Interviewer: The target is a bacterial NIF system FeS cluster assembly NifU C-terminal domain-containing protein, or one domain of it: MLVDTLTEKIEKALDEVRPFLANDGGDVSLVNIEGTTVEVQFHGACVGCKVSDFTLKGGIESTIKKYAPEIERVIAIEA

The starting binder is an antibody Fv: VH: QVQLQESGPGLVKPSQTLSLTCSFSGFSASTSDPQLGWIRQPSGKGLEWLAYIDYDGVTEYNPSLKSRLTISKDTSKNQVSLKITSVTAADTAVYFCARYDAKGIEYWGQGTLVTVSS VL: DIQMTQSTSSLSASVGDRVTITCRASQRRAVFVAWYQQKPGKAVKLLIYYATNLQSGVPSRFSGSGSGTDYTLTISSLQQEDFATYFCQQHASLPYTFGQGTKLEIK

This is the structural model for those sequences.
């Protein structure tokens, strides 16, 4: 495999965050990529009780941009 | 230019309520939901986060102090206030007003010293 | 509560030196760590956000690293104005918590 796909790059970024989320039974999944926007969904009981969604989305966005600089924005989808 | 200025009593006696006010100016529209809050630092020691309040009025408190803390804001005066009830010598510190965003604490006030002494 | 530990409370270095300050979190913090500079008589200044990003207006000699439990702040070529106390902070969990601080003294 010569080059990671955009999906593979985003999954690598999410994998940096998943151990932090798992400490309290949380997880995150990639839902969709539309243009330069990534849509994610948070899972688990305690994701919202630790830090604001604003902070969490910003950190994930920063992490994704390290692997996939073409991504401009990350948004969270509610269930 | 964003500025934060703390105002406090300087000296408070044990068991009384400590009241702090933060006045802010140069209000920026840079982030949609700035959070305002308070951090303290005892002399020669580390920083302790106390509380924040966001634009919508949602509050969060340090659980170790939550029963004694109340944060509020007055948007018409560009002010955020903190009250700490039943103070002891352990509450002696420099108190900082802070403006939070997703990055952490982008703007800090200069701090105001509050001494709890009989 | 998440403990942030800066094991070095004081560090001496000369102008031009490369300086590294470390911070360890009691649990993984991913990128949710910031670094601050505190000088007497001045407002505290944000240096690094999301562990590695340089805040606007901060000199490029400052950099940050880490994404697990171990985080570093590096000053690549120390300047005279860099003597200060440096704090790490995690902001991924409430309560937000800070390291104890590392005082950087310039010879």
């Amino acid at each position: 495999m010569l080059v990671d796909t955009l999906t593979e790059k985003i999954e690598k970024a999410l994998d940096e965050v998943r151990p932090f989320l798992a400490n309290d039974g949380g997880d995150v999944s990639l839902v969709n990529i539309e243009g330069t926007t990534v849509e994610v969904q948070f899972h688990g009981a305690c994701v919202g009780c630790k830090v604001s969604d604003f902070t969490l989305k910003g950190g994930i966005e920063s992490t994704i941009k390290k692997y996939a600089p073409e991504i401009e924005r990350v948004i969270a989808i509610e269930a | 230019q964003v500025q934060l200025q703390e105002s406090g009593p300087g000296l408070v006696k044990p068991s009384q309520t400590l009241s702090l006010t933060c006045s802010f100016s140069g209000f920026s529209a840079s982030t949609s939901d700035p959070q305002l809050g308070w951090i303290r630092q005892p002399s020669g020691k580390g920083l302790e986060w106390l509380a924040y309040i966001d634009y919508d009025g949602v509050t969060e408190y340090n659980p170790s102090l939550k029963s004694r803390l109340t944060i509020s804001k007055d948007t018409s005066k560009n002010q955020v206030s903190l009250k700490i009830t039943s103070v002891t010598a352990a509450d002696t510190a420099v108190y900082f007003c802070a403006r939070y965003d997703a990055k952490g604490i982008e703007y800090w006030g200069q701090g105001t010293l509050v001494t709890v002494s009989s | 509560d998440i403990q942030m530990t800066q094991s070095t409370s004081s560090l001496s270095a000369s102008v031009g030196d490369r300086v590294t300050i470390t911070c360890r979190a009691s649990q993984r913090r991913a990128v949710f760590v910031a670094w601050y500079q505190q000088k007497p008589g001045k407002a505290v200044k944000l240096l690094i956000y999301y562990a590695t990003n340089l805040q606007s207006g901060v000199p490029s000699r400052f950099s940050g690293s880490g994404s697990g439990t171990d985080y570093t702040l590096t000053i690549s070529s120390l300047q005279q104005e860099d003597f200060a106390t440096y704090f790490c902070q995690q902001h991924a969990s409430l309560p937000y918590t800070f390291g104890q601080g590392t005082k950087l003294e310039i010879k």

Where do they meet?

Designer: At a mostly helical patch including target Phe20, Phe54, Thr55 and Gly59. The light chain, LC, supplies most contacts, while the heavy chain, HC, reaches target Phe54. Numbering runs sequentially along each chain. All structures and outcomes here are computed predictions, with nothing measured.

Interviewer: How does HC Tyr100Arg/HC Ala102Pro/LC Thr52Asp fare?

Designer: It is superior by the score and becomes the parent sequence, the baseline for comparison. In CDR-H3, Arg100 hydrogen-bonds to target Thr55, where tyrosine has no stable contact, and Pro102 rests on target Phe54 as alanine does. In CDR-L2, Asp52 turns a faint contact with target Lys66 into a salt bridge. The mutations arrive together, so none earns individual credit.

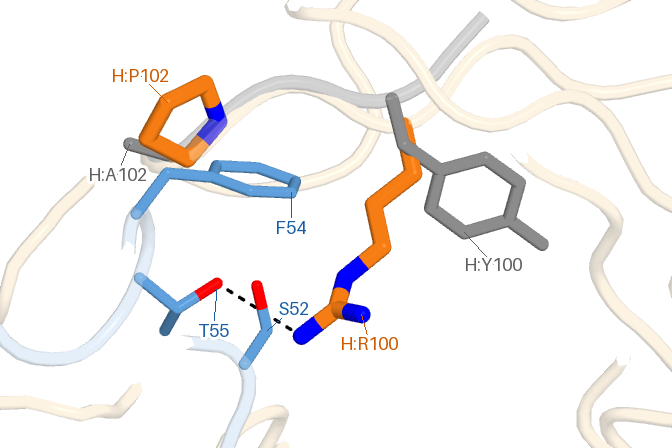
HC Tyr100Arg/Ala102Pro beside target Ser52, Phe54 and Thr55, with old side chains gray, new ones orange and target residues blue. The close-ups each come from a single predicted structure, whose polar contacts are dashed; the description keeps to bonds found in a majority of the models.

Interviewer: What about HC Pro34Tyr?

Designer: It is level by the score, so the parent sequence stays. This CDR-H1 proline has no lasting contact, and even the larger tyrosine only grazes target Phe54.

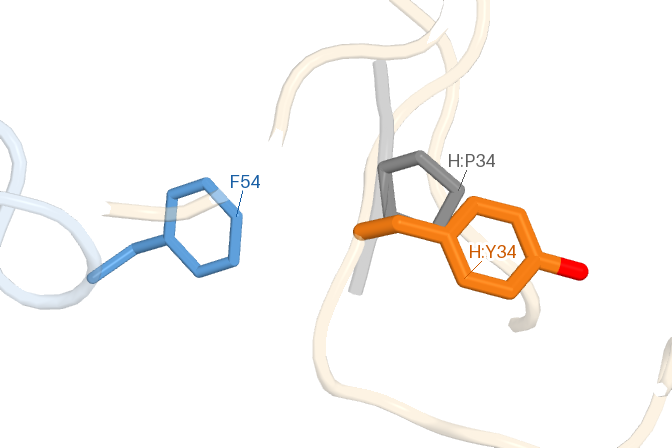
HC Pro34Tyr beside target Phe54.

Interviewer: And LC Leu94Gln?

Designer: The calculation disfavors it. Leucine in CDR-L3 brushes target Lys50, whereas glutamine holds no contact, and LC Gln27 stops packing against target Asn23. A nonpolar side chain may better suit lysine's hydrocarbon stem, though so faint a contact explains little.

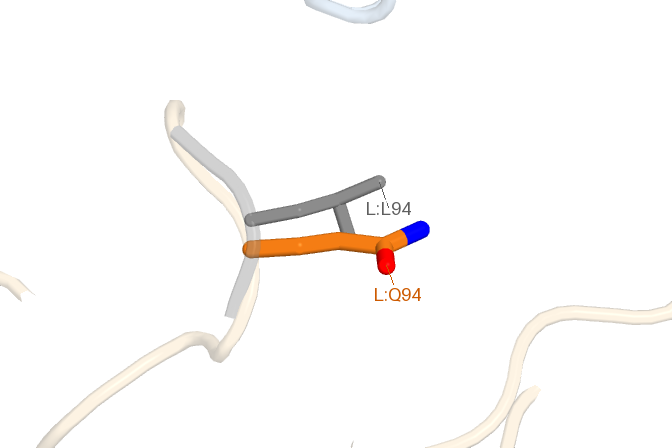
LC Leu94Gln, with no target residue near enough to draw.

Interviewer: What happens with LC Arg28Asn/Tyr50Leu?

Designer: That mutant is inferior by the score. In CDR-L1, Arg28 lies against target Pro19 and has a backbone hydrogen bond with target Asn23, while asparagine merely skims that area. In CDR-L2, Tyr50 covers target Gly58, Gly59 and Ser62 and hydrogen-bonds to the target backbone; leucine keeps only the packing on Gly59. A flat ring plausibly fits the surface that glycines leave open, but either mutation could be responsible.

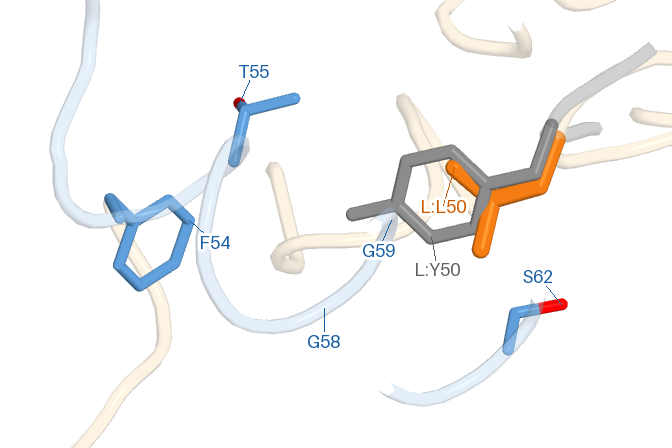
LC Tyr50Leu near target Thr55, Gly58, Gly59 and Ser62.

Interviewer: How about HC Pro102Leu?

Designer: It is strongly disfavored by the calculation. Proline sits against target Phe54, but with leucine the antibody cannot be placed reliably. Extra bulk or a looser loop might be the cause.

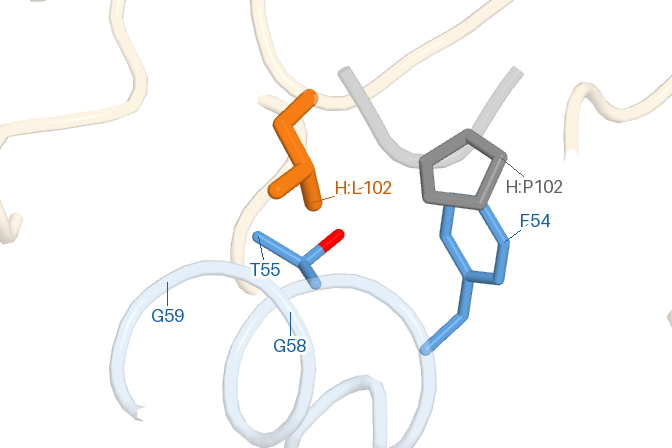
HC Pro102Leu near target Phe54, Thr55, Gly58 and Gly59.

Interviewer: And LC Arg29Leu?

Designer: The calculation favors it, and it joins the parent sequence. Both residues pack against target Phe20 from CDR-L1, so the partner is unchanged. Leucine probably offers that ring a better hydrophobic surface, without arginine's charge and flexibility.

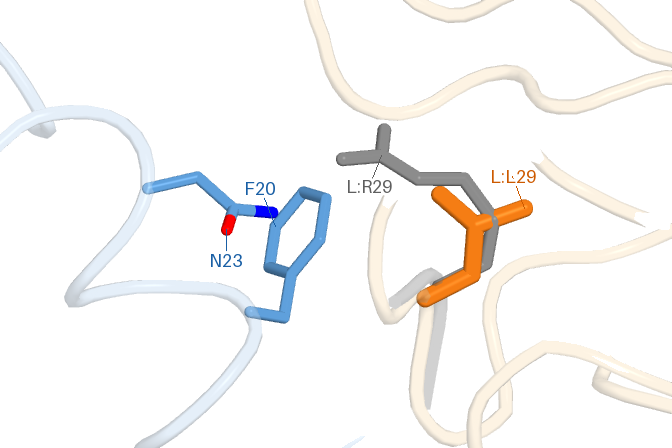
LC Arg29Leu beside target Phe20 and Asn23.

Interviewer: What does the neighboring LC Ala30Pro do?

Designer: It is far inferior by the score. Alanine lightly touches target Glu16, Val17 and Phe20, and the proline mutant yields no dependable complex. Proline restricts the backbone and removes an amide hydrogen, which may distort CDR-L1.

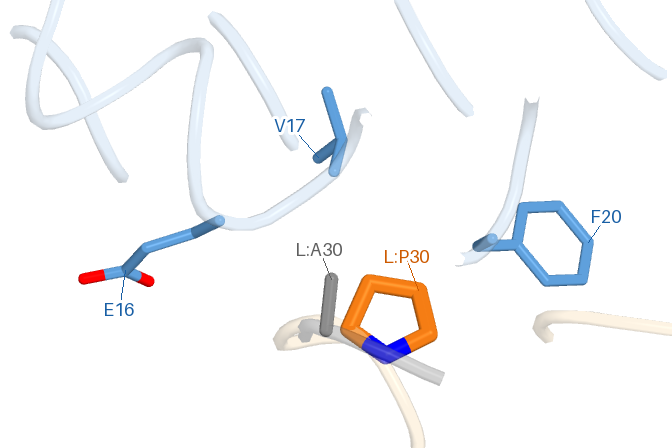
LC Ala30Pro near target Glu16, Val17 and Phe20.

Interviewer: How does LC Tyr50Phe/Asp52Ser compare?

Designer: This pair is superior by the score and is carried forward. LC Phe50 still covers target Gly58, Gly59 and Ser62, without tyrosine's hydrogen bond to the target Thr55 backbone. LC Ser52 gives up the salt bridge to target Lys66, and HC Pro102 loses a backbone hydrogen bond with target Thr55. In exchange, HC Gln35 and Arg100 pack against target Phe54, and the arginine also bonds to target Ser52. The heavy chain may be settling more snugly, though neither mutation is isolated.

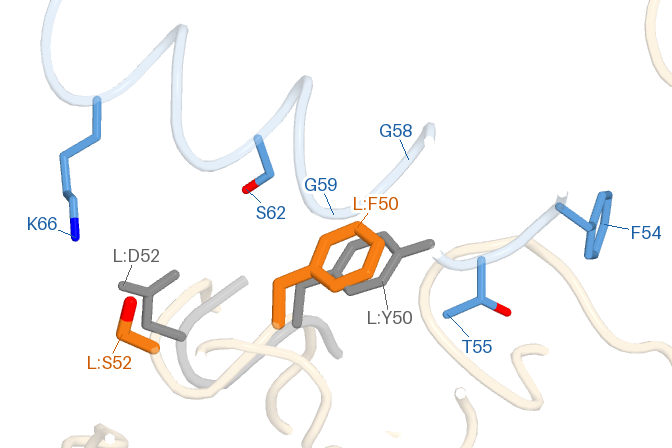
LC Tyr50Phe/Asp52Ser near target Thr55, Gly58, Gly59, Ser62 and Lys66.

Interviewer: What about HC Pro102Thr/LC Arg28Tyr/LC Ala92Gln?

Designer: The calculation heavily disfavors it. In the parent sequence, HC Pro102 meets target Phe54, LC Arg28 meets target Pro19 and Asn23, and LC Ala92 in CDR-L3 nestles against target Phe20 and Thr55. The mutant has no trustworthy binding arrangement, so the blame cannot be divided.

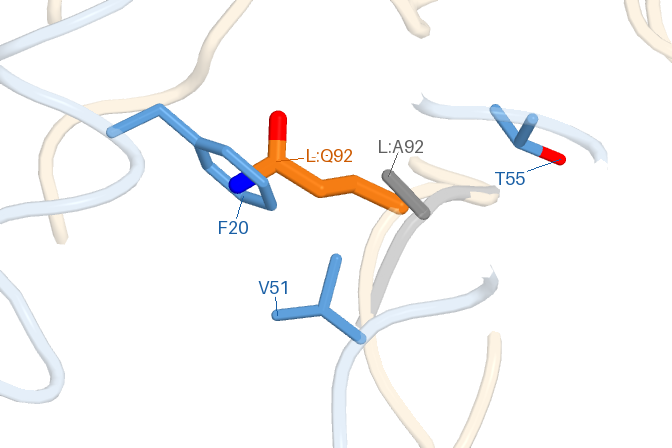
LC Ala92Gln laid onto the parent sequence's pose, near target Phe20, Val51 and Thr55.

Interviewer: And HC Pro102Gly?

Designer: By the score, it is far inferior. The antibody adopts a different pose, with glycine making a main-chain hydrogen bond to target Gly58 in place of proline's packing on target Phe54. Since both leucine and glycine fare badly, I infer that the position needs a compact side chain and a restrained backbone.

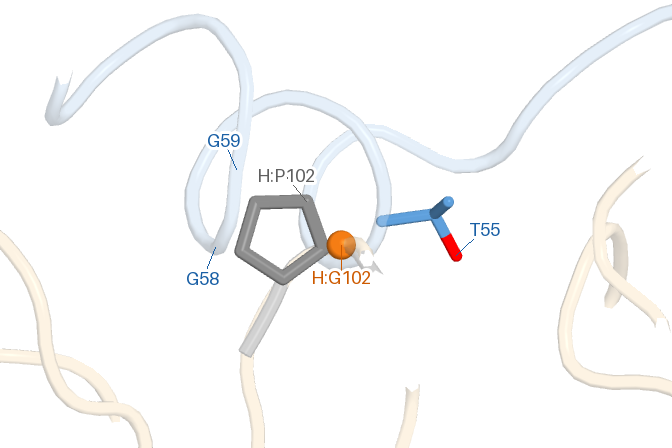
HC Pro102Gly, with the old binder laid onto the new pose, near target Thr55, Gly58 and Gly59.

Interviewer: What does HC Pro34Tyr do in the current parent sequence?

Designer: The calculation is again indifferent, and proline stays. Either residue just brushes target Phe54. LC Tyr96 gains packing on target Ser52, without evident benefit.

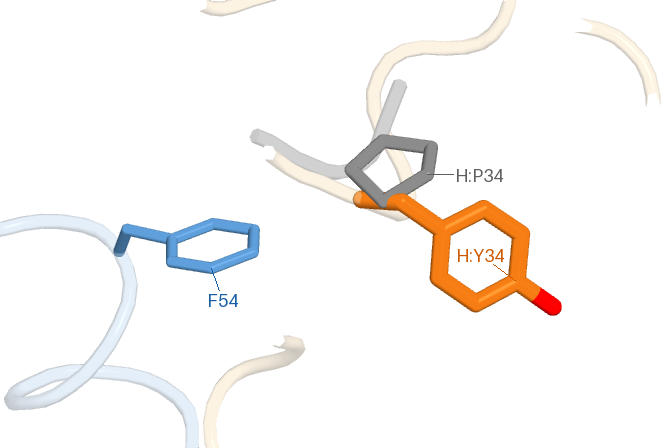
HC Pro34Tyr next to target Phe54.

Interviewer: How about HC Arg100Trp/LC Ala92Val?

Designer: It is disfavored by the calculation. Tryptophan loses arginine's hydrogen bonds to target Ser52 and Thr55 and scarcely reaches target Phe54. Valine preserves alanine's packing and its main-chain bond to target Ser52, although LC Ser93 comes off target Phe20. New contacts, including a salt bridge from HC Glu60 to target Lys50, do not compensate. Losing arginine looks the likelier cause, but valine may contribute.

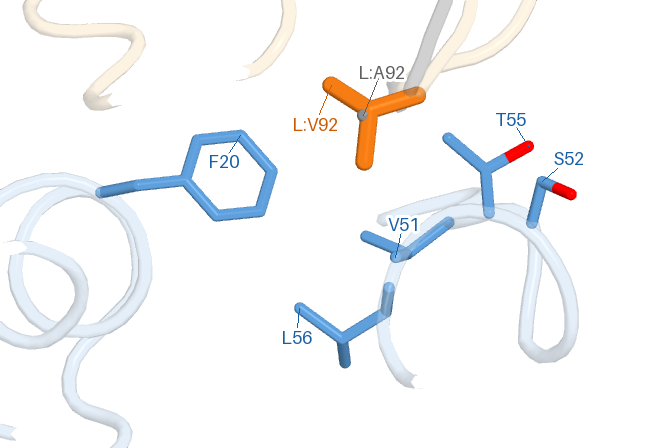
LC Ala92Val among target Phe20, Val51, Ser52, Thr55 and Leu56.

Interviewer: And LC Ala92Lys alone?

Designer: That mutant is far inferior by the score, and its placement on the target is uncertain. Alanine fits against target Phe20 and Thr55 with its backbone bonded to target Ser52, probably leaving little room for a long, charged side chain.

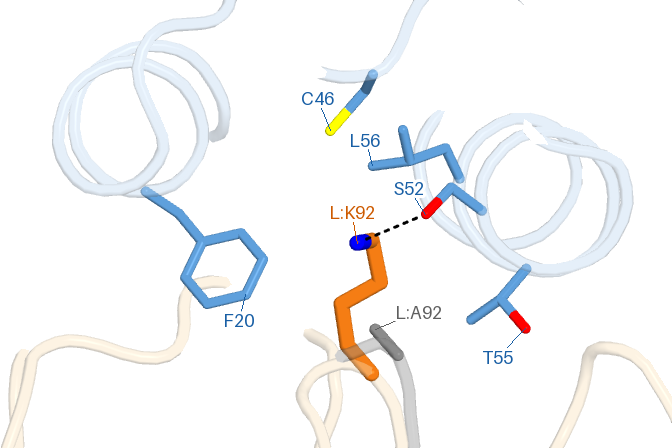
LC Ala92Lys among target Phe20, Cys46, Ser52, Thr55 and Leu56.

Interviewer: What comes of LC Arg28Asn/Leu29Arg?

Designer: The calculation disfavors the pair. LC Asn28 packs against target Pro19 and Phe20 but lacks the backbone bond with target Asn23, while LC Arg29 still meets Phe20. HC Asp33 and LC Ala30 gain packing, but HC Gln35 and Arg100 leave target Phe54, and Arg100 loses its bond to target Ser52. Undoing the favorable leucine could account for the result, so asparagine's share is unclear.

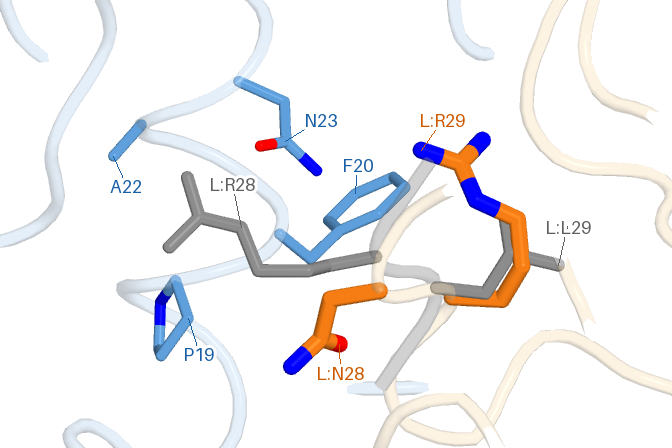
LC Arg28Asn/Leu29Arg beside target Pro19, Phe20, Ala22 and Asn23.

Interviewer: And HC Arg100Ile/LC Ser93Phe/LC Tyr96Phe?

Designer: It is inferior by the score, by a wide margin. Isoleucine keeps none of arginine's contacts. In CDR-L3, Phe93 lies on target Phe20 as serine does, and Phe96 loses tyrosine's light touch on target Ser52. CDR-L1 also sheds contacts with target Pro19 and Asn23. Removing polar groups near target Ser52 and Thr55 may be costly, but the effects cannot be separated.

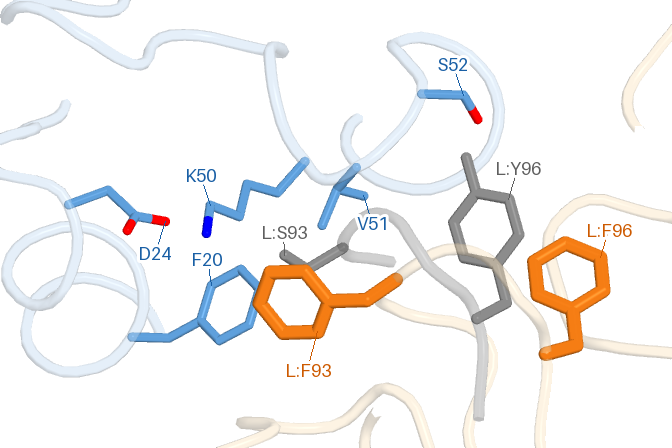
LC Ser93Phe/Tyr96Phe near target Phe20, Asp24, Lys50, Val51 and Ser52.

Interviewer: Which design comes out best overall?

Designer: The one carrying HC Tyr100Arg/Ala102Pro and LC Arg29Leu/Tyr50Phe/Thr52Ser. It is far superior to the start by the score, and its interface is confidently predicted.

Its sequence is: VH: QVQLQESGPGLVKPSQTLSLTCSFSGFSASTSDPQLGWIRQPSGKGLEWLAYIDYDGVTEYNPSLKSRLTISKDTSKNQVSLKITSVTAADTAVYFCARRDPKGIEYWGQGTLVTVSS VL: DIQMTQSTSSLSASVGDRVTITCRASQRLAVFVAWYQQKPGKAVKLLIYFASNLQSGVPSRFSGSGSGTDYTLTISSLQQEDFATYFCQQHASLPYTFGQGTKLEIK

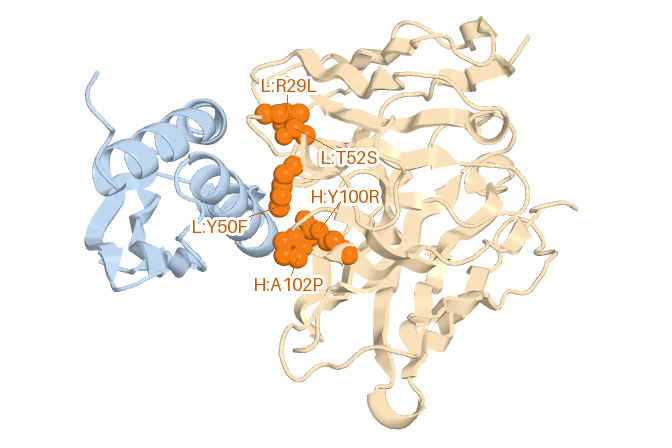
The final complex, with the target pale blue, the binder pale orange and side chains that differ from the start as orange spheres.

Interviewer: So what does this target want from a binder?

Designer: The predictions favor close nonpolar packing on its two phenylalanines at the site. For target Phe20, that means leucine at LC 29 and a small residue such as alanine at LC 92, alongside LC Phe32, whose broad contact goes untested by mutation. For target Phe54, it means proline at HC 102, beside an arginine at HC 100 that can hydrogen-bond to target Ser52 and Thr55. The favored designs also lay an aromatic ring from LC 50 over target Gly58 and Gly59. They can do without that ring's hydroxyl and the salt bridge to target Lys66.

The predictions argue against leucine or glycine at HC 102, proline at LC 30, lysine at LC 92 and glutamine at LC 94. They also suggest keeping HC Arg100, LC Arg28 and the ring at LC 50, though that evidence comes only from combined mutations.